# Editing a minibinder against immunity protein YwqK

The target was immunity protein YwqK from Bacillus subtilis.

Target sequence: MENEYDMKSIKEKGVDFEDLWFSSVSDEILDNPEDENGQPFTGLAYELYPNGQIIYFTKYKNGLAHGLTCEFYENGNKKSEKEYRYGQLHGISIIWFENGRKKSEQQYEHSILISEKNWDEEGNLLNKYEIDTDSPHFEILESRRETHINLGRE

Starting binder sequence: EKKASREDEFIRQSIKDIIQQESAIVEVDDGEPKIVGPDEEKEKAFYEKAEEMVEEGMTPEKAISEVAEEIKEAQKKILEELKQ

The two are predicted to dock like this:
């Protein structure tokens, strides 16, 4: 829904990153300091430019990136948009130039790069990549698919 | 322990993403490479290095890129040793 990108809604429902804490024993983001019984944070976190516009927001589930992470230029144009699940890149990642043209488009599964295209500011394709199914990276991907299934995370 | 910030979170997540892409082939078991998950202590060591580089004046993007090259070189050495 378009409302999930609504900047007013993000500020109302989310918390400032500076109100959160890093775990000292894991990669989780916490809602309070550990010595004050901080728990893995679930929700939306953001940071603002001095002019009050969103610089960046991330969705978390149980302290791990889960959902969209978006970055914005100061003029309000998207700078990047990345999909995460259980702290791993999973889905489409797009990076844009400030002029609004795509700079990079990537597809990830369990943080393994499946495919990528990169462009210059004029829109010329610079390179592209597709994962080789005989590669060690593909073997890792297959292992992670099985792990996530075994954890019930489909 | 440490208060979060967007910059530090960006560094940590970026390094984690790179490590998960590169470091899953980091151990040898019985002469064969094993696919292993990321090690949180190794992740911490790498992103703390990137955080120190930024603290010394480097941009986050450059610090992440330099640490990423270090991770890739370490992985490349492991793969070369497995072929011998």
């Amino acid at each position: 829904m378009e409302n999930e990108y609504d900047m007013k809604s993000i500020k109302e429902k989310g918390v400032d990153f500076e109100d959160l804490w890093f775990s000292s024993v894991s990669d989780e983001i916490l809602d309070n300091p550990e010595d004050e019984n901080g728990q893995p944070f679930t929700g939306l976190a953001y940071e603002l430019y001095p002019n009050g516009q969103i610089i960046y927001f991330t969705k978390y589930k149980n302290g791990l990136a889960h959902g969209l992470t978006c970055e914005f230029y100061e003029n309000g144009n998207k700078k990047s948009e990345k999909e995460y699940r259980y702290g791993q890149l999973h889905g489409i990642s797009i990076i844009w130039f400030e002029n609004g043209r795509k700079k990079s488009e990537q597809q990830y599964e369990h943080s393994i790069l499946i495919s990528e295209k990169n462009w210059d500011e004029e829109g010329n394709l610079l390179n592209k990549y597709e994962i080789d199914t005989d590669s060690p990276h593909f073997e890792i991907l297959e292992s992670r698919r099985e792990t996530h299934i075994n954890l019930g995370r489909e | 322990e440490k208060k979060a910030s967007r910059e530090d979170e960006f560094i940590r997540q970026s390094i984690k993403d790179i490590i998960q892409q590169e470091s899953a082939i980091v151990e040898v078991d019985d002469g064969e490479p094993k696919i292993v998950g990321p090690d949180e202590e190794k992740e911490k060591a790498f992103y703390e290095k990137a955080e120190e580089m930024v603290e010394e004046g480097m941009t986050p993007e450059k610090a992440i890129s330099e640490v990423a090259e270090e991770i890739k070189e370490a992985q490349k050495k492991i793969l070369e040793e497995l072929k011998q």

Every structure and every effect on binding described here was computed rather than measured.

## Ala4Val and Arg12Gln

In silico, the binder edits Ala4Val and Arg12Gln improved affinity over the starting design. In the binder's opening loop, Val4 kept alanine's backbone hydrogen bond to target Leu20 and its contacts with Leu20, Trp21 and Phe22, while also reaching target Phe17 and Ile29. Binder position 12 lay against target Phe22 either way. Fuller occupation of a hydrophobic patch probably helped, although neither edit was tested separately. This variant became the current lead.

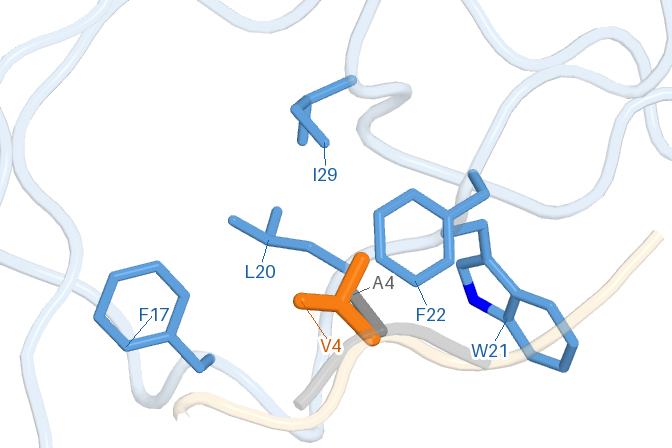
Ala4Val beside target Phe17, Leu20, Trp21, Phe22 and Ile29, with the old side chain gray, the new one orange and target residues blue. Here and below, any dashes link polar atoms that lie close in one sampled model; the text counts only contacts that most of the models share.

## Lys2Ser, Arg6Lys, Asp17Tyr and Ile35Thr

With Lys2Ser, Arg6Lys, Asp17Tyr and Ile35Thr, the binder was predicted to grip the target far worse than the current lead. Previously, binder Lys2 had rested on target Phe22, binder Arg6 had formed a salt bridge with target Glu47, and binder Asp17 had hydrogen-bonded to target Tyr84. Binder Ile35 had only grazed target Ser143. The variant could not be placed reliably on the target, so no single edit could be blamed, and all were dropped.

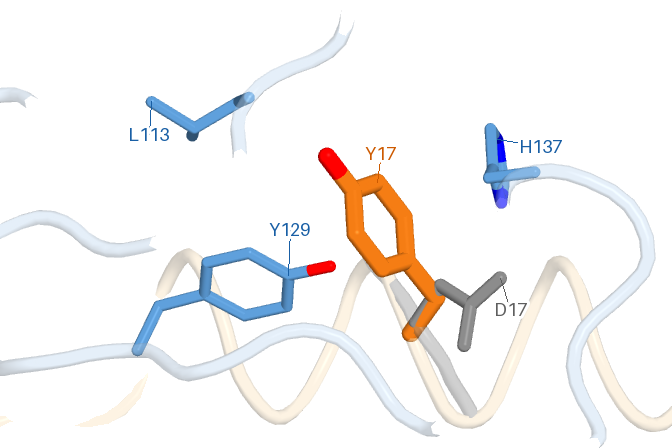
Asp17Tyr with target Leu113, Tyr129 and His137, the old binder laid onto the new pose.

## Glu9Asp and Glu40Phe

The Glu9Asp and Glu40Phe variant was expected to bind about as tightly as the current lead. In the binder's first helix, the shorter Asp9 preserved hydrogen bonds to target Tyr56 and Tyr60 and added one to Thr58, but lost packing against Tyr60. In the second helix, Phe40 spread across target Val25, Ser26 and Asp27, where glutamate had scarcely reached Val25. The added contacts brought no clear benefit, and the lead stood.

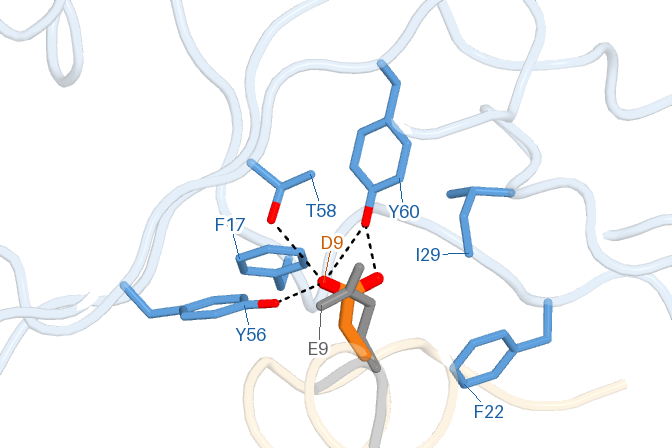
Glu9Asp among target Phe17, Tyr56, Thr58 and Tyr60.

## Asp8Leu and Phe10Ile

Tighter binding than the current lead's was computed for Asp8Leu with Phe10Ile, both in the first helix. Binder position 8 still met target Phe22, but now offered that aromatic ring a hydrocarbon in place of a charge, plausibly a better match. The smaller binder Ile10 retained contact with target Tyr56 and gave up target Glu71. Either edit could have contributed, and both were carried forward.

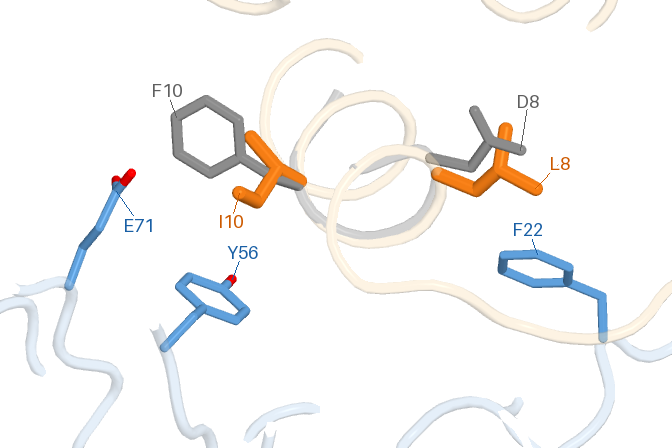
Phe10Ile and Asp8Leu with target Phe22, Tyr56 and Glu71.

## Glu9Asp, Ile19Val, Glu40Phe and Glu43Arg

In silico, Glu9Asp, Ile19Val, Glu40Phe and Glu43Arg raised affinity slightly above the current lead's. Binder Asp9 again bonded to target Thr58, and binder Phe40 covered the target loop from Ser24 to Asp27. Binder position 43, previously without a steady partner, gained a salt bridge to target Asp27, while position 19 made no lasting contact before or after. Since Glu9Asp with Glu40Phe had been neutral earlier, the salt bridge was a tempting but unproven explanation. All four edits entered the lead.

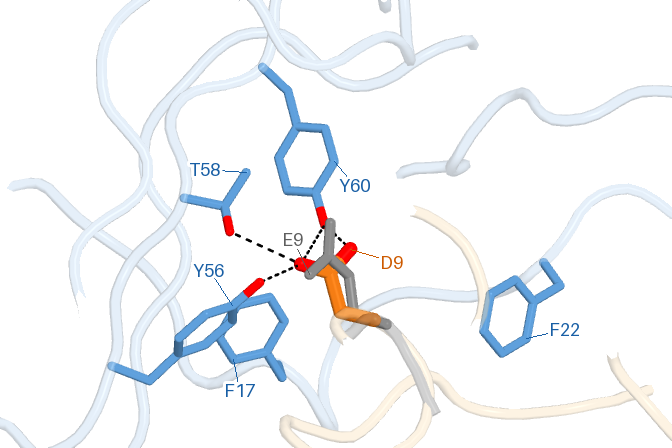
Glu9Asp with target Phe17, Phe22, Tyr56, Thr58 and Tyr60.

## Arg43Glu and Tyr47Lys

With Arg43Glu and Tyr47Lys, the modelled grip was about the same as the current lead's. The binder's second helix lost both Arg43's salt bridge and Tyr47's hydrogen bond to target Asp27. Meanwhile, binder Gln13 and Lys16 gained hydrogen bonds to the backbone of target Gly87. Perhaps these compensated, or perhaps the lost bonds contributed little. Neither edit was kept.

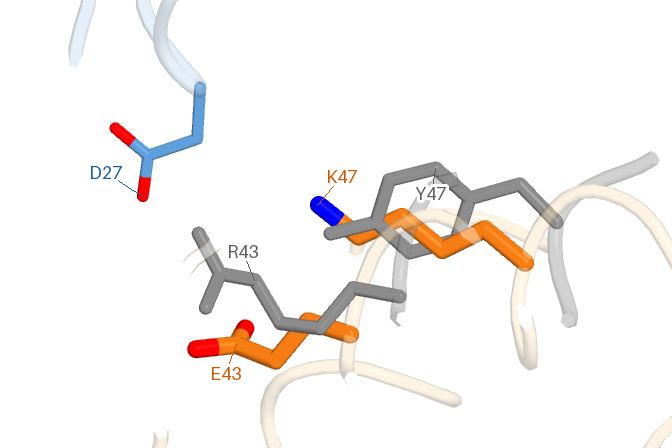
Tyr47Lys and Arg43Glu near target Asp27.

## Glu1Asn and Ile10Val

By prediction, the Glu1Asn and Ile10Val variant might well have bound as tightly as the current lead. Binder Glu1 had sat near the like charges of target Glu34 and Asp35. Asparagine removed that mismatch and bonded to the backbone of target Phe22, but surrendered packing against Pro33 and Asp35, possibly an even trade. Binder Val10 still reached target Tyr56. The lead was unchanged.

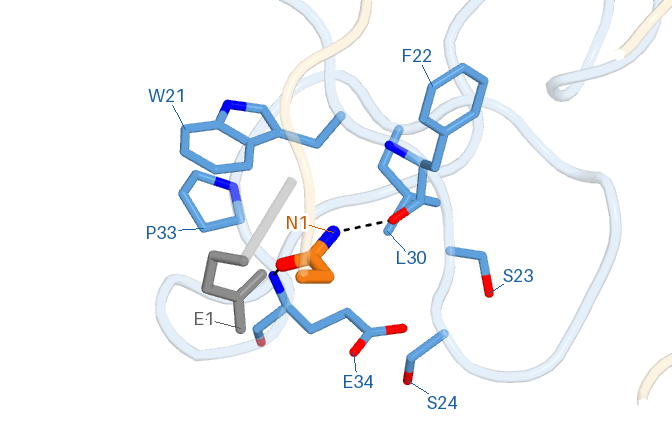
Glu1Asn with target Trp21, Phe22, Pro33 and Glu34.

## Gln12Arg and Phe40Lys

Computed binding for Gln12Arg with Phe40Lys was essentially unaltered from the current lead. Binder Arg12 stayed against target Phe22 but lost glutamine's hydrogen bond to the backbone of target Asp27. Binder Lys40 exchanged broad aromatic contact with the target loop for a hydrogen bond to its backbone at Val25. Both positions appeared tolerant, and the edits were set aside.

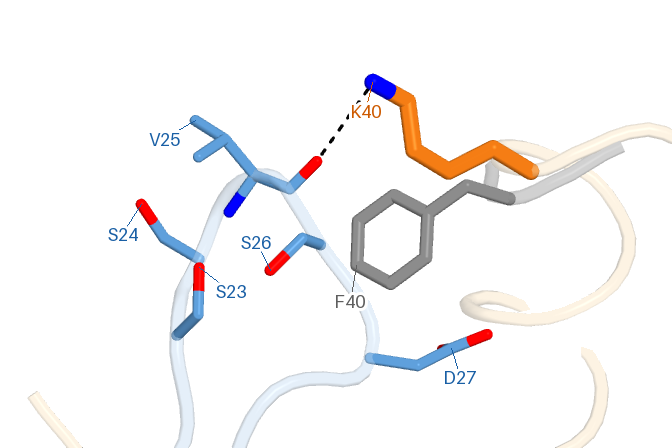
Phe40Lys alongside target Ser23 through Asp27.

## Glu1Asn and Gln20Leu

In silico, affinity with Glu1Asn and Gln20Leu was on par with the current lead. Binder Asn1 repeated its earlier contacts. In the first helix, Leu20 lay against target Ser111 and Arg144, but its nonpolar side chain could not reproduce glutamine's hydrogen bonds to target Gln88 and Ser111. New bonds from binder Gln13 to target Thr58, Thr69 and Tyr84 may have offset the loss. The variant was not adopted.

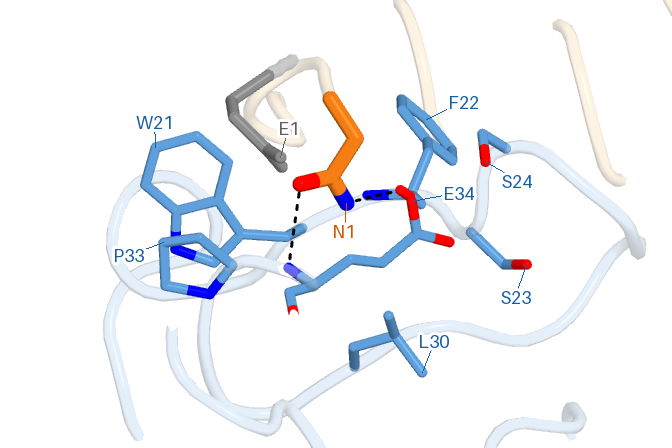
Glu1Asn near target Trp21, Phe22, Pro33 and Glu34.

## Ser5Gln and Lys16Tyr

With Ser5Gln and Lys16Tyr, the binder was predicted to hold the target less well than the current lead. Binder Ser5 had only brushed target Phe17 and Glu47, whereas Gln5 bonded through its backbone to Glu47 and touched target Pro50. Binder Tyr16 still met target Asp27, but without lysine's complementary charge. Binder Glu1 also slipped off target Trp21 and Pro33. Either the lost charge or a rearranged opening loop could have been responsible, and both edits were discarded.

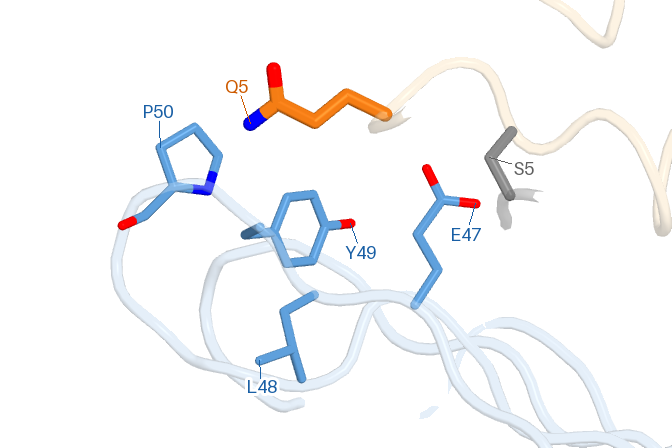
Ser5Gln with target Glu47 through Pro50, the old binder laid onto the new pose.

## Gln20Pro and Gln21Asn

The Gln20Pro and Gln21Asn variant was expected to bind less tightly than the current lead. Binder Pro20 touched target Gln88, Ser111 and Arg144, but the hydrogen bonds to them disappeared. Binder position 21 moved from light contacts around target Leu89 and His137 to meet Asp27 and bond through its backbone to Gln88. Proline lacks a backbone amide hydrogen and may have distorted the helix, though its effect was not isolated. The lead stood.

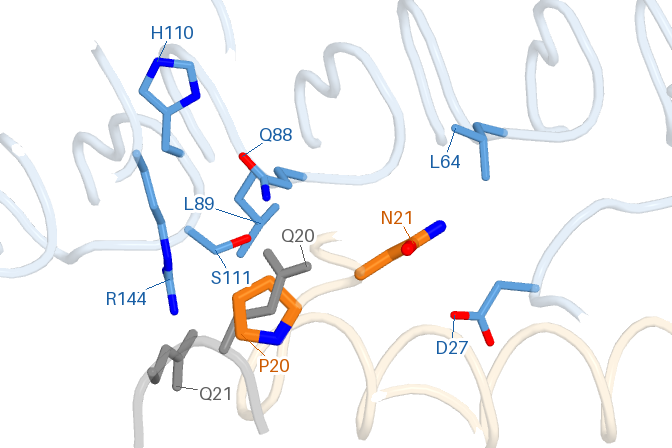
Gln20Pro and Gln21Asn with target Asp27, Gln88, Ser111 and Arg144.

## Lys2Met and Val4His

Binding computed for Lys2Met with Val4His roughly matched the current lead's. Binder Met2 preserved the packing and backbone pairing with target Phe22. Binder His4 kept most of valine's hydrophobic neighbours, losing target Trp21 but adding a hydrogen bond to target Tyr60. The patch apparently had room for a larger, more polar ring, but neither edit was retained.

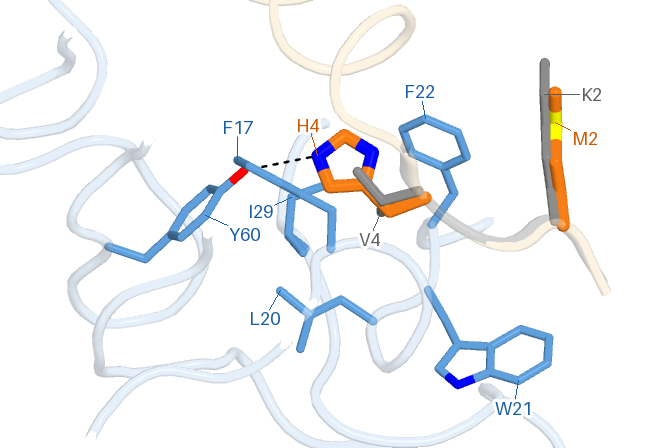
Val4His and Lys2Met with target Phe17, Leu20, Trp21, Phe22, Ile29 and Tyr60.

## Glu1Gln and Glu70Asp

In silico, Glu1Gln with Glu70Asp slightly improved affinity over the current lead. Binder Gln1 stayed against target Trp21 and Asp35, replacing like-charge proximity with a hydrogen bond to Asp35. Position 70, in the binder's third helix, had no steady target contact in either form. Asparagine had also neutralized position 1 without a net gain, so the new bond seemed a likelier contributor than charge removal alone. Both edits joined the lead.

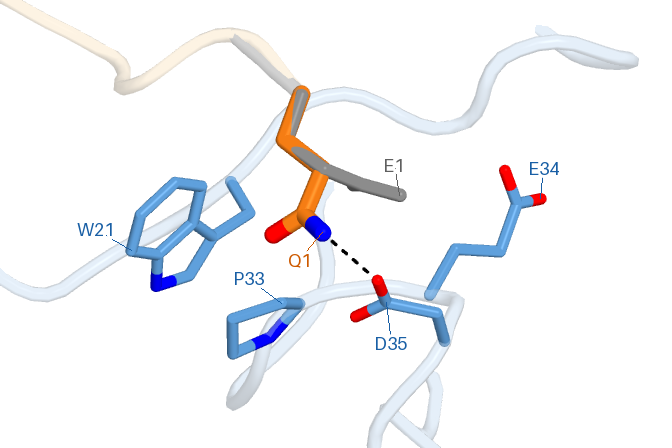
Glu1Gln with target Trp21, Pro33, Glu34 and Asp35.

## Gln20Leu and Arg43Glu

With Gln20Leu and Arg43Glu, the modelled grip was weaker than the current lead's. Binder Leu20 lost side-chain hydrogen bonds to target Gln88 and Arg144. Binder Glu43 placed a negative charge near target Asp27 where a salt bridge had been, and binder Tyr47 lost its bond to that aspartate too. Each edit had been tolerated in other company, suggesting that the losses added up or depended on surrounding residues. Both were dropped.

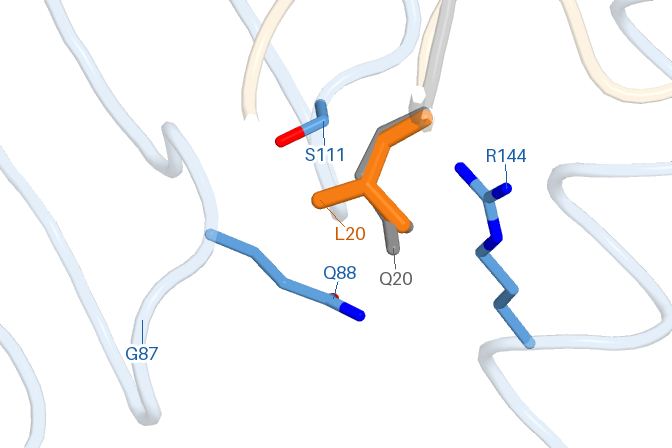
Gln20Leu with target Gly87, Gln88, Ser111 and Arg144.

## The final design and what the target wants

The best design was the lead reached with Glu1Gln and Glu70Asp, which also carried Ala4Val, Asp8Leu, Glu9Asp, Phe10Ile, Arg12Gln, Ile19Val, Glu40Phe and Glu43Arg. It was predicted to bind far better than the starting design, through a confidently modelled interface.

Final binder sequence: QKKVSRELDIIQQSIKDIVQQESAIVEVDDGEPKIVGPDFEKRKAFYEKAEEMVEEGMTPEKAISEVAEDIKEAQKKILEELKQ

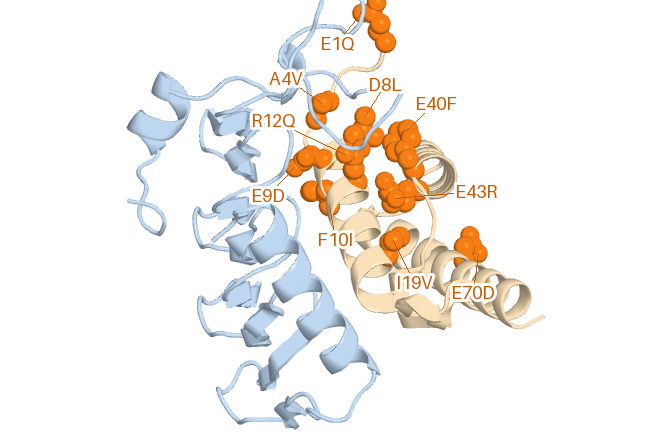
The final complex, with the target pale blue, the binder pale orange and side chains that differ from the start as orange spheres.

The predictions favored an opening binder loop whose backbone paired with target Leu20 and Phe22, together with aliphatic side chains at binder positions 4, 8 and 10 against the target's aromatic residues. Histidine was also tolerated at position 4, and glutamine appeared to suit position 1 beside target Asp35.

The favored designs surrounded this hydrophobic patch with polar pairings: binder Arg6 with target Glu47, an acid at binder position 9 with target Tyr56 and Tyr60, binder Asp17 with target Tyr84, and binder Gln20 with target Gln88 and Arg144. Near target Asp27, they carried positive or hydrogen-bonding groups in binder Lys16, Arg43 and Tyr47, while binder positions 12 and 40 accepted varied chemistry.

The predictions disfavored variants that combined Ser5Gln with Lys16Tyr, paired Gln20Pro with Gln21Asn, or joined a nonpolar position 20 to an acidic position 43. Changing binder positions 2, 6, 17 and 35 at once fared worst. Each of these cautions applied to a combination, since no edit was tested alone.